Substitutions in a minibinder against endoribonuclease YbeY

The binder covers a surface of the bacterial endoribonuclease YbeY where several loops run between helices. Leucines, a proline and aromatic rings give this surface a nonpolar character, mixed with serines and acidic side chains. The binder is a helical miniprotein of 70 residues. Every statement about binding here comes from a prediction, and the structures too are computed rather than measured.

Target sequence: MEVEVREPQWSDRLPHHQALIHRAVVAAYVFAGFSSEASSSDTTLISQAELSVVLANDTSVQALNKEYRGKDKPTNVLSFSTLDDPDEADLASQRGVLPLGDIVLSLETLISEANEQSKRLEDHFTHLLVHGVLHLLGYDHIEDDDALEMEGLEVEILNRLGVKNPYEFDGDRLFEGAIDE

Starting binder sequence: SLSSREKLIRLFRIRMVLMARILVENGASEKEKEELLEKIEAFFEKHGGPKYEDKKEEAIKEVKEILAQQ

Backbone model:
């Protein structure tokens, strides 16, 4: 698992982002596997996962959103699954590595949404990470039943992390389109 | 390209295969091996259905072959 700080202001706003990322990734992986606790095998596997978390800005995310999603605007989080390239996923798997992919976040959008929704910055960050990891694990919200399943799983994971349910009120508009996150 | 459900199933199979290899390397108990196979059954009961029965059978077969290697 790799963390890239592309926007320096992340360190000022979230000085313990490394620990938050590790906790969120482990929790999402474990609970998406129908486990209440991480086994030693789970811990070993997730520690060897190919996962990149890029702590970026609106400019970087807007450029990626335009190039890969056709939307010339910033967004809160983008996820790029390794399974979009099945040959690359198979090669990683043959090396004994779990092929997850990339999560890219925008600091400005994160801050703006946390303020608008009256959320702690750390809590909103944790939610976006869990959401992104579940997308890399193959969850989506294209159809209503799939969205209810993914949101329900997010709430369970966030509860374990001490984060309040982000969907209690008007939370349904937290994420753009279910196809490309 | 894979649908989201196909990605979910394929990544789950990769997870189970990699976990099976770790269990063998660590000399895991028969209980731990059986628990892994039960996870496969539970996953496909929730996410699969008749459309993906072949994928379940393939995943179980592959994981059993690995677990037998000791």
């Amino acid at each position: 698992m790799e963390v890239e700080v592309r926007e320096p202001q992340w360190s000022d706003r979230l000085p313990h982002h490394q620990a938050l990322i590790h906790r969120a990734v482990v929790a999402a992986y474990v609970f998406a596997g129908f486990s209440s606790e991480a086994s030693s095998s789970d811990t070993t596997l997730i520690s060897q996962a190919e996962l990149s978390v890029v702590l970026a800005n609106d400019t970087s995310v807007q450029a990626l959103n335009k190039e890969y999603r056709g939307k010339d605007k910033p967004t809160n989080v983008l996820s790029f699954s390794t399974l979009d390239d099945p040959d690359e996923a198979d090669l990683a798997s043959q090396r004994g590595v779990l092929p997850l992919g990339d999560i890219v976040l925008s600091l400005e959008t994160l801050i703006s949404e946390a303020n608008e929704q009256s959320k702690r910055l750390e809590d909103h960050f944790t939610h976006l990470l869990v959401h992104g990891v579940l997308h890399l694990l193959g969850y989506d919200h294209i159809e209503d039943d799939d969205a209810l399943e993914m949101e329900g799983l997010e709430v369970e994971i966030l509860n374990r992390l001490g984060v309040k349910n982000p969907y209690e009120f008007d939370g349904d508009r937290l994420f753009e389109g279910a196809i490309d996150e | 390209s894979l649908s989201s459900r196909e990605k979910l199933i394929r990544l789950f199979r990769i997870r189970m295969v990699l976990m099976a290899r770790i269990l063998v390397e660590n000399g895991a108990s028969e209980k731990e091996k059986e628990e892994l196979l039960e996870k496969i059954e539970a996953f496909f009961e929730k996410h699969g259905g008749p459309k993906y029965e072949d994928k379940k059978e393939e995943a179980i077969k592959e994981v059993k072959e690995i677990l037998a290697q000791q």

At the start, the binder's first helix makes most of the contacts. Its L8 lies against target G138 and Y139, its L11 against target L83, P99 and L137, and its L18 against target L45 and the G96 to L98 loop. Binder R5, K7 and R10 form salt bridges with target D146, D84 and D90, respectively. All substitutions are in the binder. Each trial is built on and compared with the reference, the best design so far, which is initially the starting binder.

Applied to this binder in trial 1, K7R/R10L/L18I/H47Y is predicted to be neutral for binding. Binder R7 keeps the salt bridge to target D84 and adds a hydrogen bond to target S81, while L10 gives up target D90 for nonpolar contact with target A89. Binder I18 occupies much the same site as the leucine, and Y47 rests against target F34, Y139 and E149. Gains and losses may cancel, and the reference is unchanged.

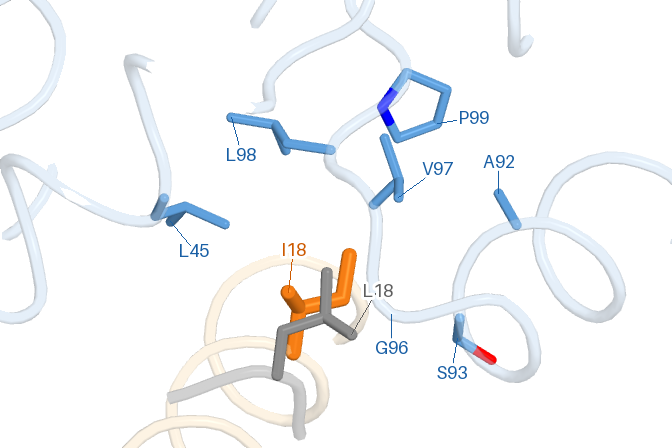
L18I among target L45, S93 and G96 to P99, with the old side chain in gray, the new one in orange and target residues in blue. The close-ups each come from a single predicted structure, whose polar contacts are dashed; the discussion ignores those that don't recur across predictions.

Trial 2 makes K7L/L8Y/R21F/F43H, and the predicted consequence for complex formation is a large loss. The binder cannot be placed reliably, so its new contacts are unknown. Leucine cannot reproduce the salt bridge from binder K7 to target D84, nor phenylalanine the hydrogen bond from binder R21 to the backbone of target S93, but no single substitution can be blamed.

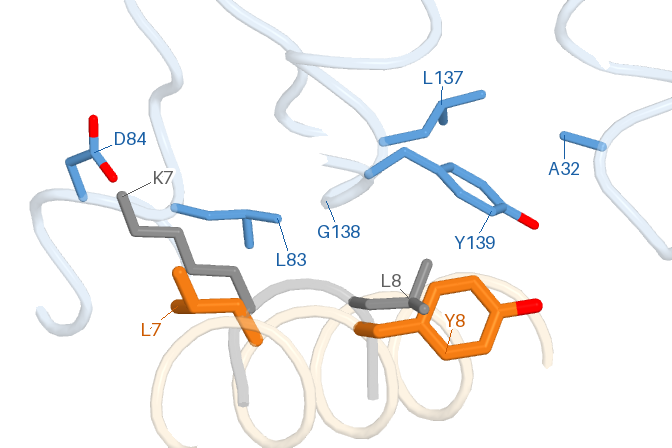
L8Y and K7L, with target L83, D84, G138 and Y139.

In trial 3, M19E gives a binder predicted to be tighter than the reference. The methionine only grazes the target, whereas the glutamate forms a hydrogen bond with target Y29. A polar side chain plausibly suits this spot beside a serine-rich loop, even though it brings a negative charge close to target D42. M19E is carried forward into the new reference.

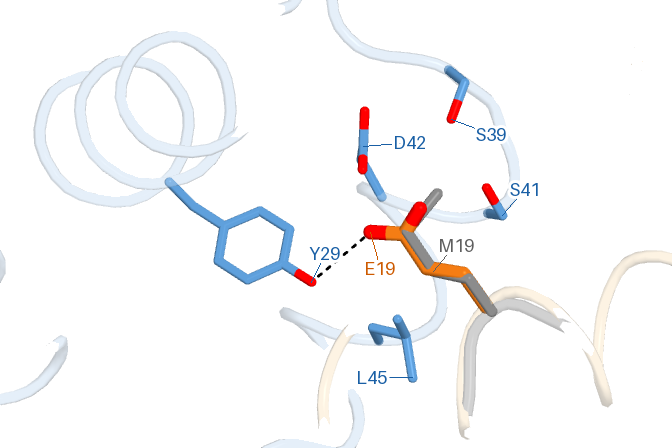
M19E beside target Y29, S39, S41 and D42.

Trial 4, R15Q, is flagged for a possible loss of predicted affinity. Glutamine still touches and hydrogen bonds to target Y29, but lacks the arginine's bond to that residue's backbone. The hydrogen bonds from binder E19 to target Y29 and from binder K39 to target S35 also disappear. New contacts elsewhere, including those of binder L8 and F12 with target F34, apparently do not compensate.

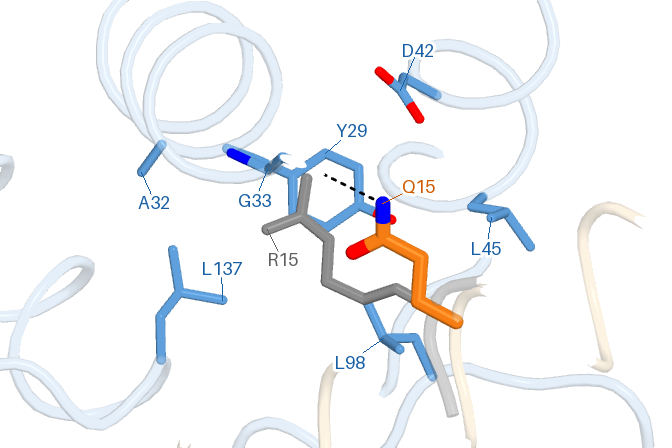
R15Q near target Y29, L45, L98 and L137.

With R15L/E19L/F43V/H47N, the binder of trial 5 is a far weaker predicted hit than the reference. Binder L15 and L19 find nonpolar contacts but lose the hydrogen bonds to target Y29, and N47 keeps none of the histidine's contacts with target F34, Y139 and E149. The binder shifts on the surface, and its R5 parts from target D146. The lost polar contacts may contribute, though the effects cannot be separated.

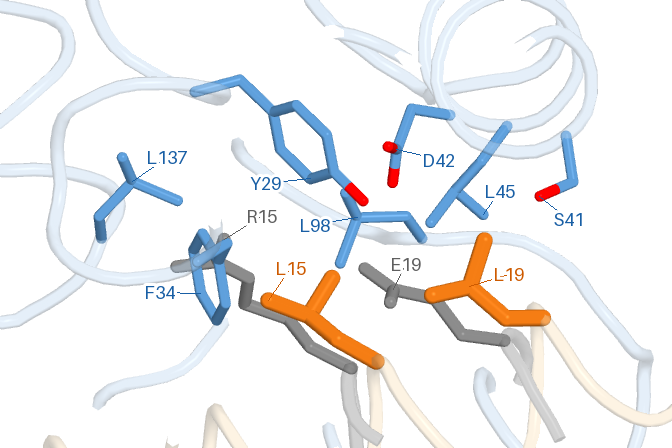
R15L and E19L, with target Y29, F34, S41, L45 and L98.

In trial 6, R15F/R21N/I22W/F43V is computed to strongly disfavor binding. No dependable arrangement of the complex emerges, so there are no new contacts to explain the result. In the reference, binder R15 and R21 hydrogen bond to the target backbone at Y29 and S93, I22 lies against target S41, T44 and L45, and F43 meets target F34. All of these sites change at once.

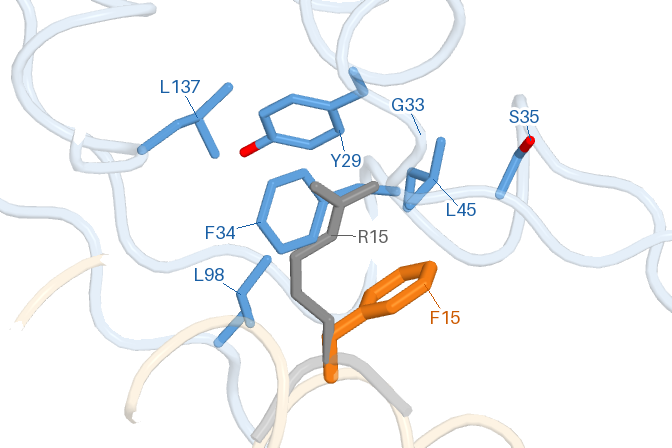
R15F, with target Y29, F34, L98 and L137.

Trial 7 applies K7P/R15K/K39R/K46E, which is predicted to be highly detrimental to binding. The binder settles in a different position, with its K15 paired to target D42 in place of the arginine's bonds to target Y29. Binder positions 39 and 46 lose their contacts, and the links to target D84, D140 and D146 go too. Proline lacks a backbone NH and may disturb the first helix, although it is not tested alone.

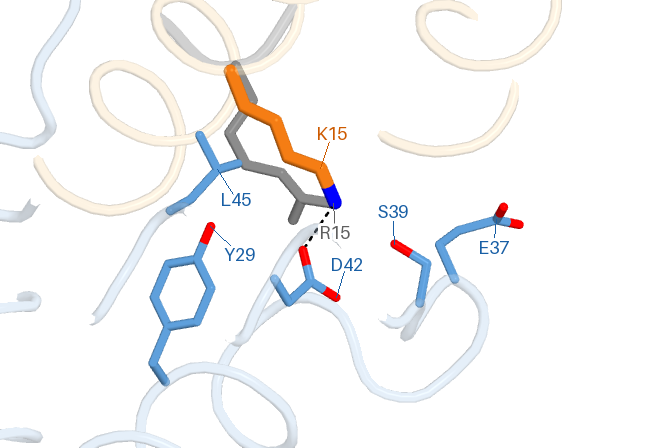
R15K near target Y29, S39 and D42, with the old binder laid onto the new pose.

For K7R/R15A/K39H in trial 8, the modelled effect on complex formation is a gain. Binder R7 stays against target L83, here without the salt bridge to target D84. Binder A15 gives up target Y29 and touches target F34, as L8 and L11 now do. Binder H39 exchanges the lysine's hydrogen bond to target S35 for one to the backbone of target G33, and lies along target F34 to S36. A closer fit to this loop may outweigh the lost polar contacts, but the credit belongs to the set. All three substitutions enter the reference.

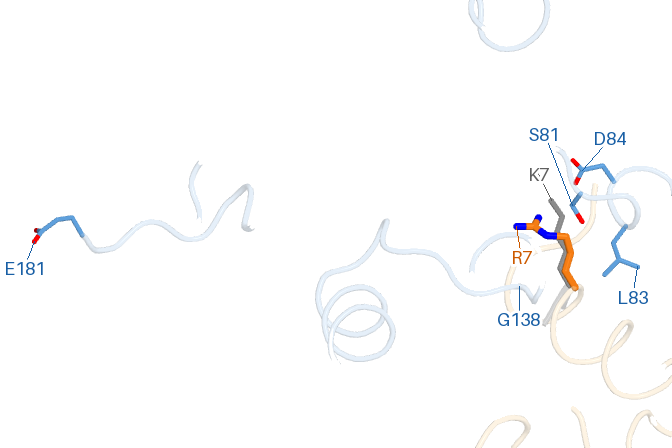
K7R beside target S81, L83 and D84.

Trial 9, I22E, leaves the binder on par with the reference in predicted binding. By now the isoleucine has no stable contact with the target, and the glutamate sits near the like charge of target D42. Meanwhile binder E19 is no longer close to that aspartate and hydrogen bonds to target S39, so one repulsion may simply replace another. The substitution is not kept.

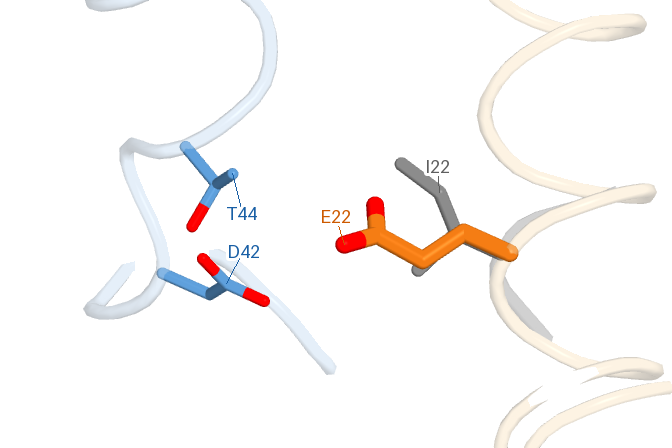
I22E near target D42 and T44.

In trial 10, S3N/R10H/M16Q/E32Q registers as a possible gain in computed affinity. Binder H10 remains against target L83 and replaces the salt bridge to target D90 with a hydrogen bond. Binder Q16 bonds to the backbone of target F34, a residue the methionine only brushes, and Q32 makes a new contact with target A38. Binder position 3 has no lasting contact before or after. The added hold on the target's F34 loop is a plausible cause, though no substitution is isolated. All four are carried forward.

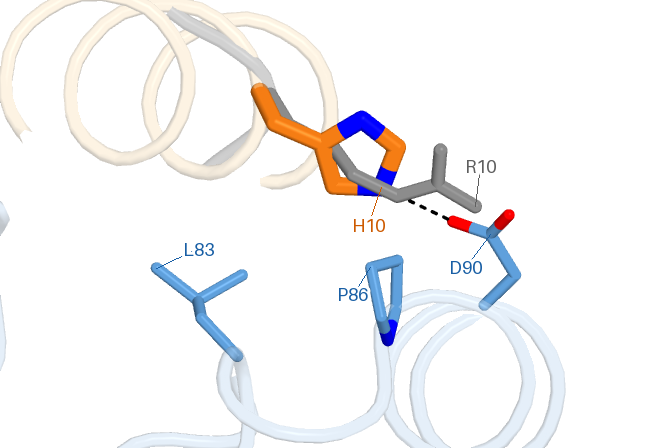
R10H with target L83, P86 and D90.

The binder of trial 11, with H10K/I22L/H39K, is predicted to be a weaker hit than the reference. Binder K10 and K39 form salt bridges with target D90 and D42, and L22 rests on target L45. However, binder position 39 loses its contact with target S36, and its hydrogen bond moves along the target backbone from G33 to F34. The histidine's fit may be worth more than the added charge pairs.

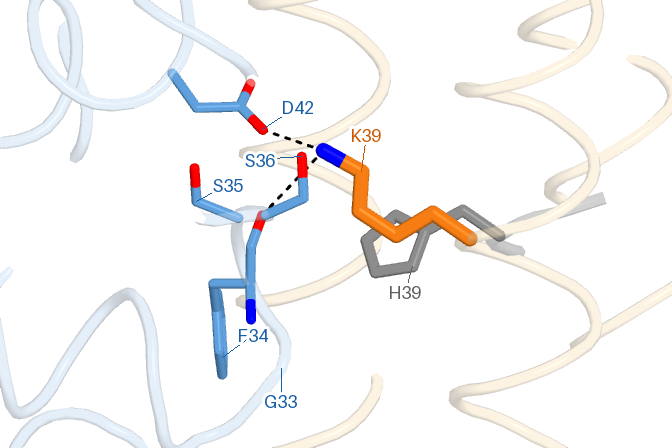
H39K beside target G33 to S36 and D42.

Trial 12 introduces R7K/Q16M/H39K/L67F, which is expected to disfavor binding by a wide margin. Binder K7 keeps the arginine's contacts, and position 67 makes no regular contact with either side chain. Binder M16 loses the hydrogen bond to the backbone of target F34. Binder K39 again bonds to that backbone and to target D42, while leaving target G33, S35 and S36. Suspicion falls on the changes along this loop, though H39K is never tested alone.

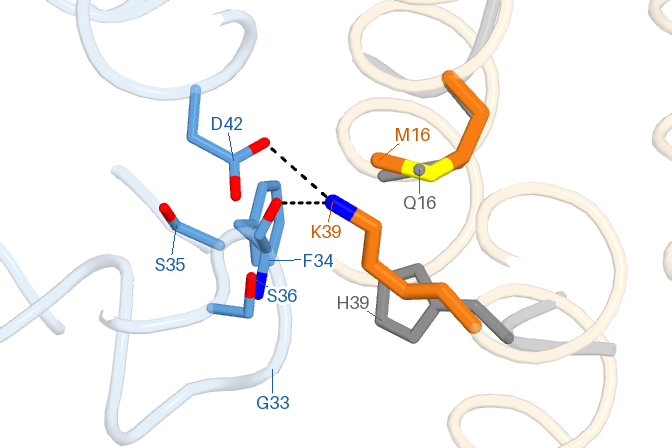
H39K and Q16M, with target G33 to S36 and D42.

Applied in trial 13, E35K is predicted to be neutral for binding. The glutamate skims target E37 and A38, and the lysine settles against the alanine without forming a salt bridge. Elsewhere, binder I14 loses contact with target P99. Charge at binder position 35 appears to matter little, and the reference stands.

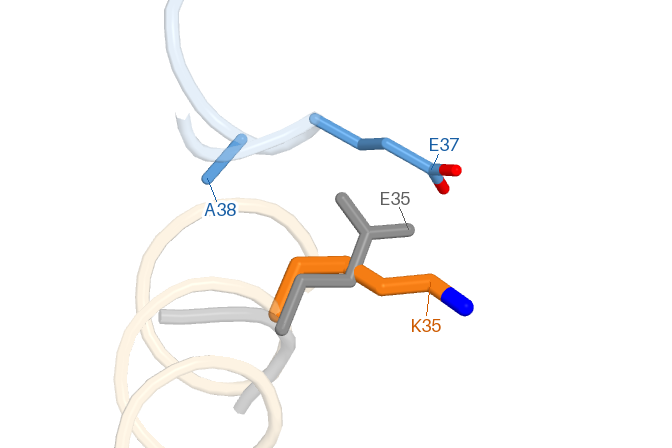
E35K next to target E37 and A38.

Trial 14 makes F43P, and the computed result for complex formation is a large loss. Proline touches target G33 as the phenylalanine does. Binder L8 loses target F34, but other contacts appear, including a salt bridge from binder R5 to target D146, so contacts alone do not explain the size of the drop. A likely reason is that proline interrupts the backbone hydrogen bonding of the binder's second helix.

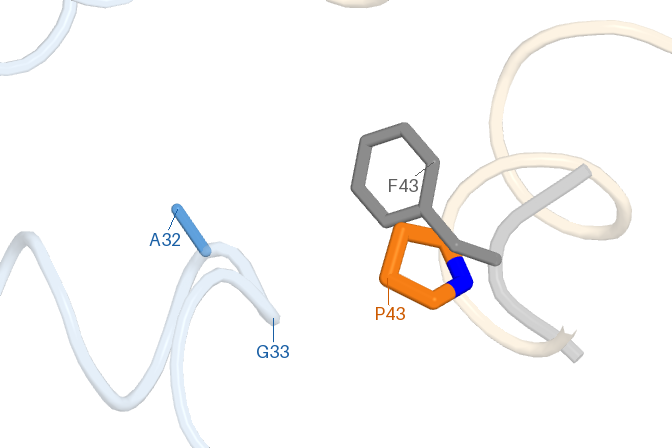
F43P beside target A32 and G33.

In trial 15, S4F/L11A/I14W/E35Q yields a binder modelled as far looser than the reference. Binder F4, W14 and Q35 all touch more of the target than the residues they replace, but F4 lacks the serine's hydrogen bond to target D140. Binder A11 no longer reaches target L98, P99 and L100. Hollowing out this nonpolar contact may cost more than bulk elsewhere can repay, or the large rings may themselves fit poorly.

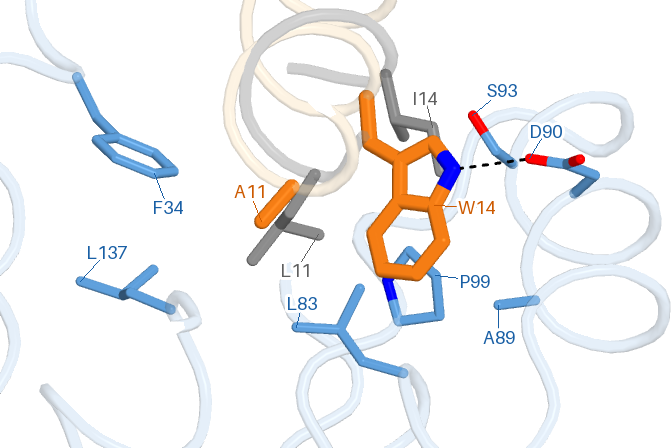
I14W and L11A among target F34, L83, D90, P99 and L137.

Trial 16, L23K, comes out as possibly making no difference to predicted affinity. The leucine's contact with target A38 gives way to a glancing one with target S39. Binder R7 gains a hydrogen bond to target S81, while H10 and I14 lose touch with target L83 and P99, respectively. The leucine seems dispensable, but the substitution is not adopted.

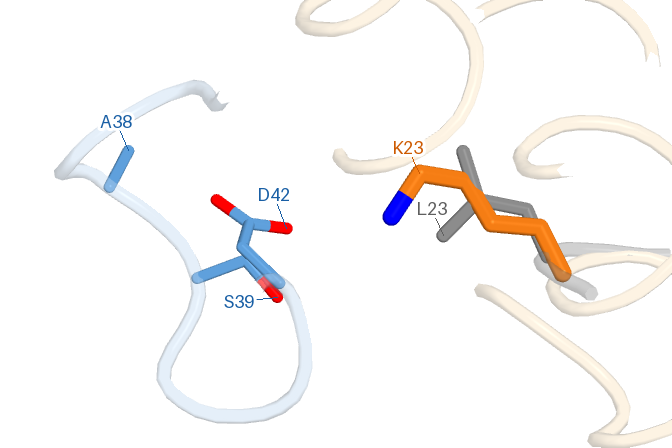
L23K near target A38, S39 and D42.

With L36M, the binder of trial 17 is predicted to be a hit comparable to the reference. Both side chains make only faint contact with target S36 and A38, which may be why the exchange is tolerated. Binder A15 now touches target Y29 and E19 hydrogen bonds to it, without evident benefit. The reference keeps L36.

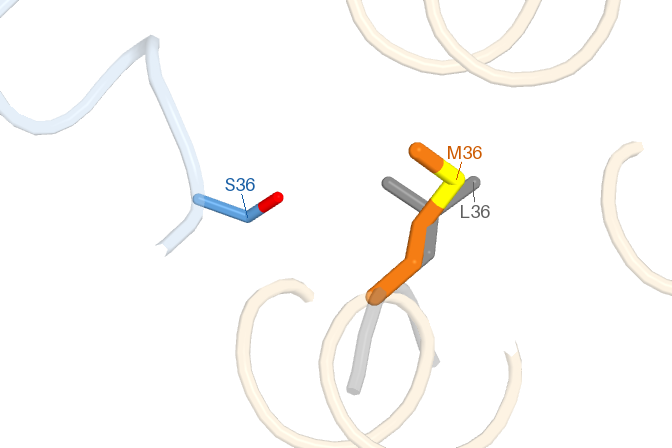
L36M beside target S36.

In trial 18, L2V/L8A/L23M is predicted to disfavor binding. Binder V2 and M23 lose the leucines' contacts with target P86 and A38. Binder A8 still touches target G138 but falls short of target F34 and Y139. Since position 23 tolerates lysine, the shortened side chains at positions 8 and 2 are the likelier causes, though neither is isolated.

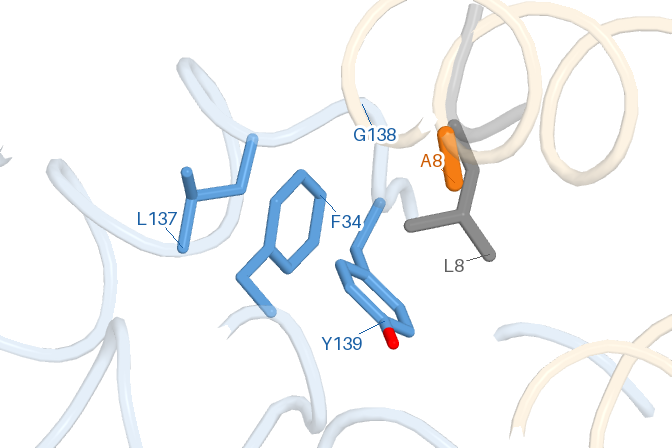
L8A with target F34, L137, G138 and Y139.

The best design overall is the one from trial 10. It carries S3N/K7R/R10H/R15A/M16Q/M19E/E32Q/K39H, is predicted to bind far better than the starting binder, and has a confidently modelled interface.

Final binder sequence: SLNSRERLIHLFRIAQVLEARILVENGASEKQKEELLEHIEAFFEKHGGPKYEDKKEEAIKEVKEILAQQ

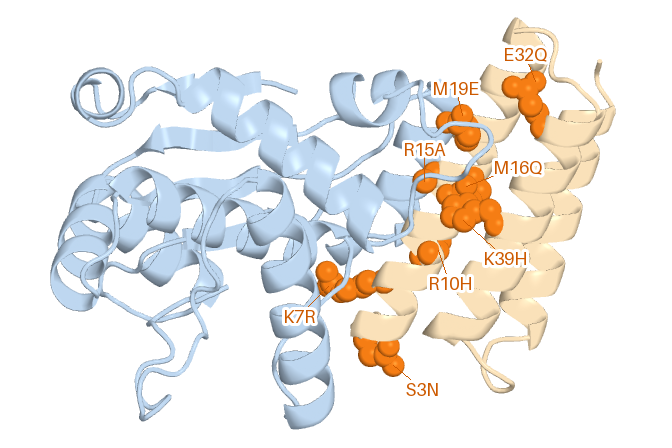
The whole final complex, with the target in pale blue, the binder in pale orange and the side chains that differ from the start as orange spheres.

Against this target, the predictions favor a nonpolar face on the binder's first helix. Binder L8, L11, F12, I14 and L18 together cover target F34, L45, L83, the loop from G96 to L100 and the stretch from L137 to Y139. Polar side chains flank this face, with binder S4 bonding to target D140, R5 to target E149, R7 to target D84, H10 to target D90 and R21 to the backbone of target S93.

The predictions also favor a close fit to the target loop from G33 to S39. This comes with a small alanine at binder position 15, and with glutamine at 16 and histidine at 39 to hydrogen bond to the loop's backbone, although each arrives as part of a set. Glutamate in place of methionine at 19 is the only improvement shown on its own. Binder positions 22, 23, 35 and 36 each accept a substitution with little predicted effect.

The predictions argue against proline within the binder's helices, most clearly at position 43, and against glutamine in place of arginine at 15. On the less direct evidence of combined substitutions, they also discourage leucine, phenylalanine or lysine at 15, returning H39 to lysine, and trimming L8 or L11 to alanine. Extra salt bridges or larger rings are no assurance of better predicted binding.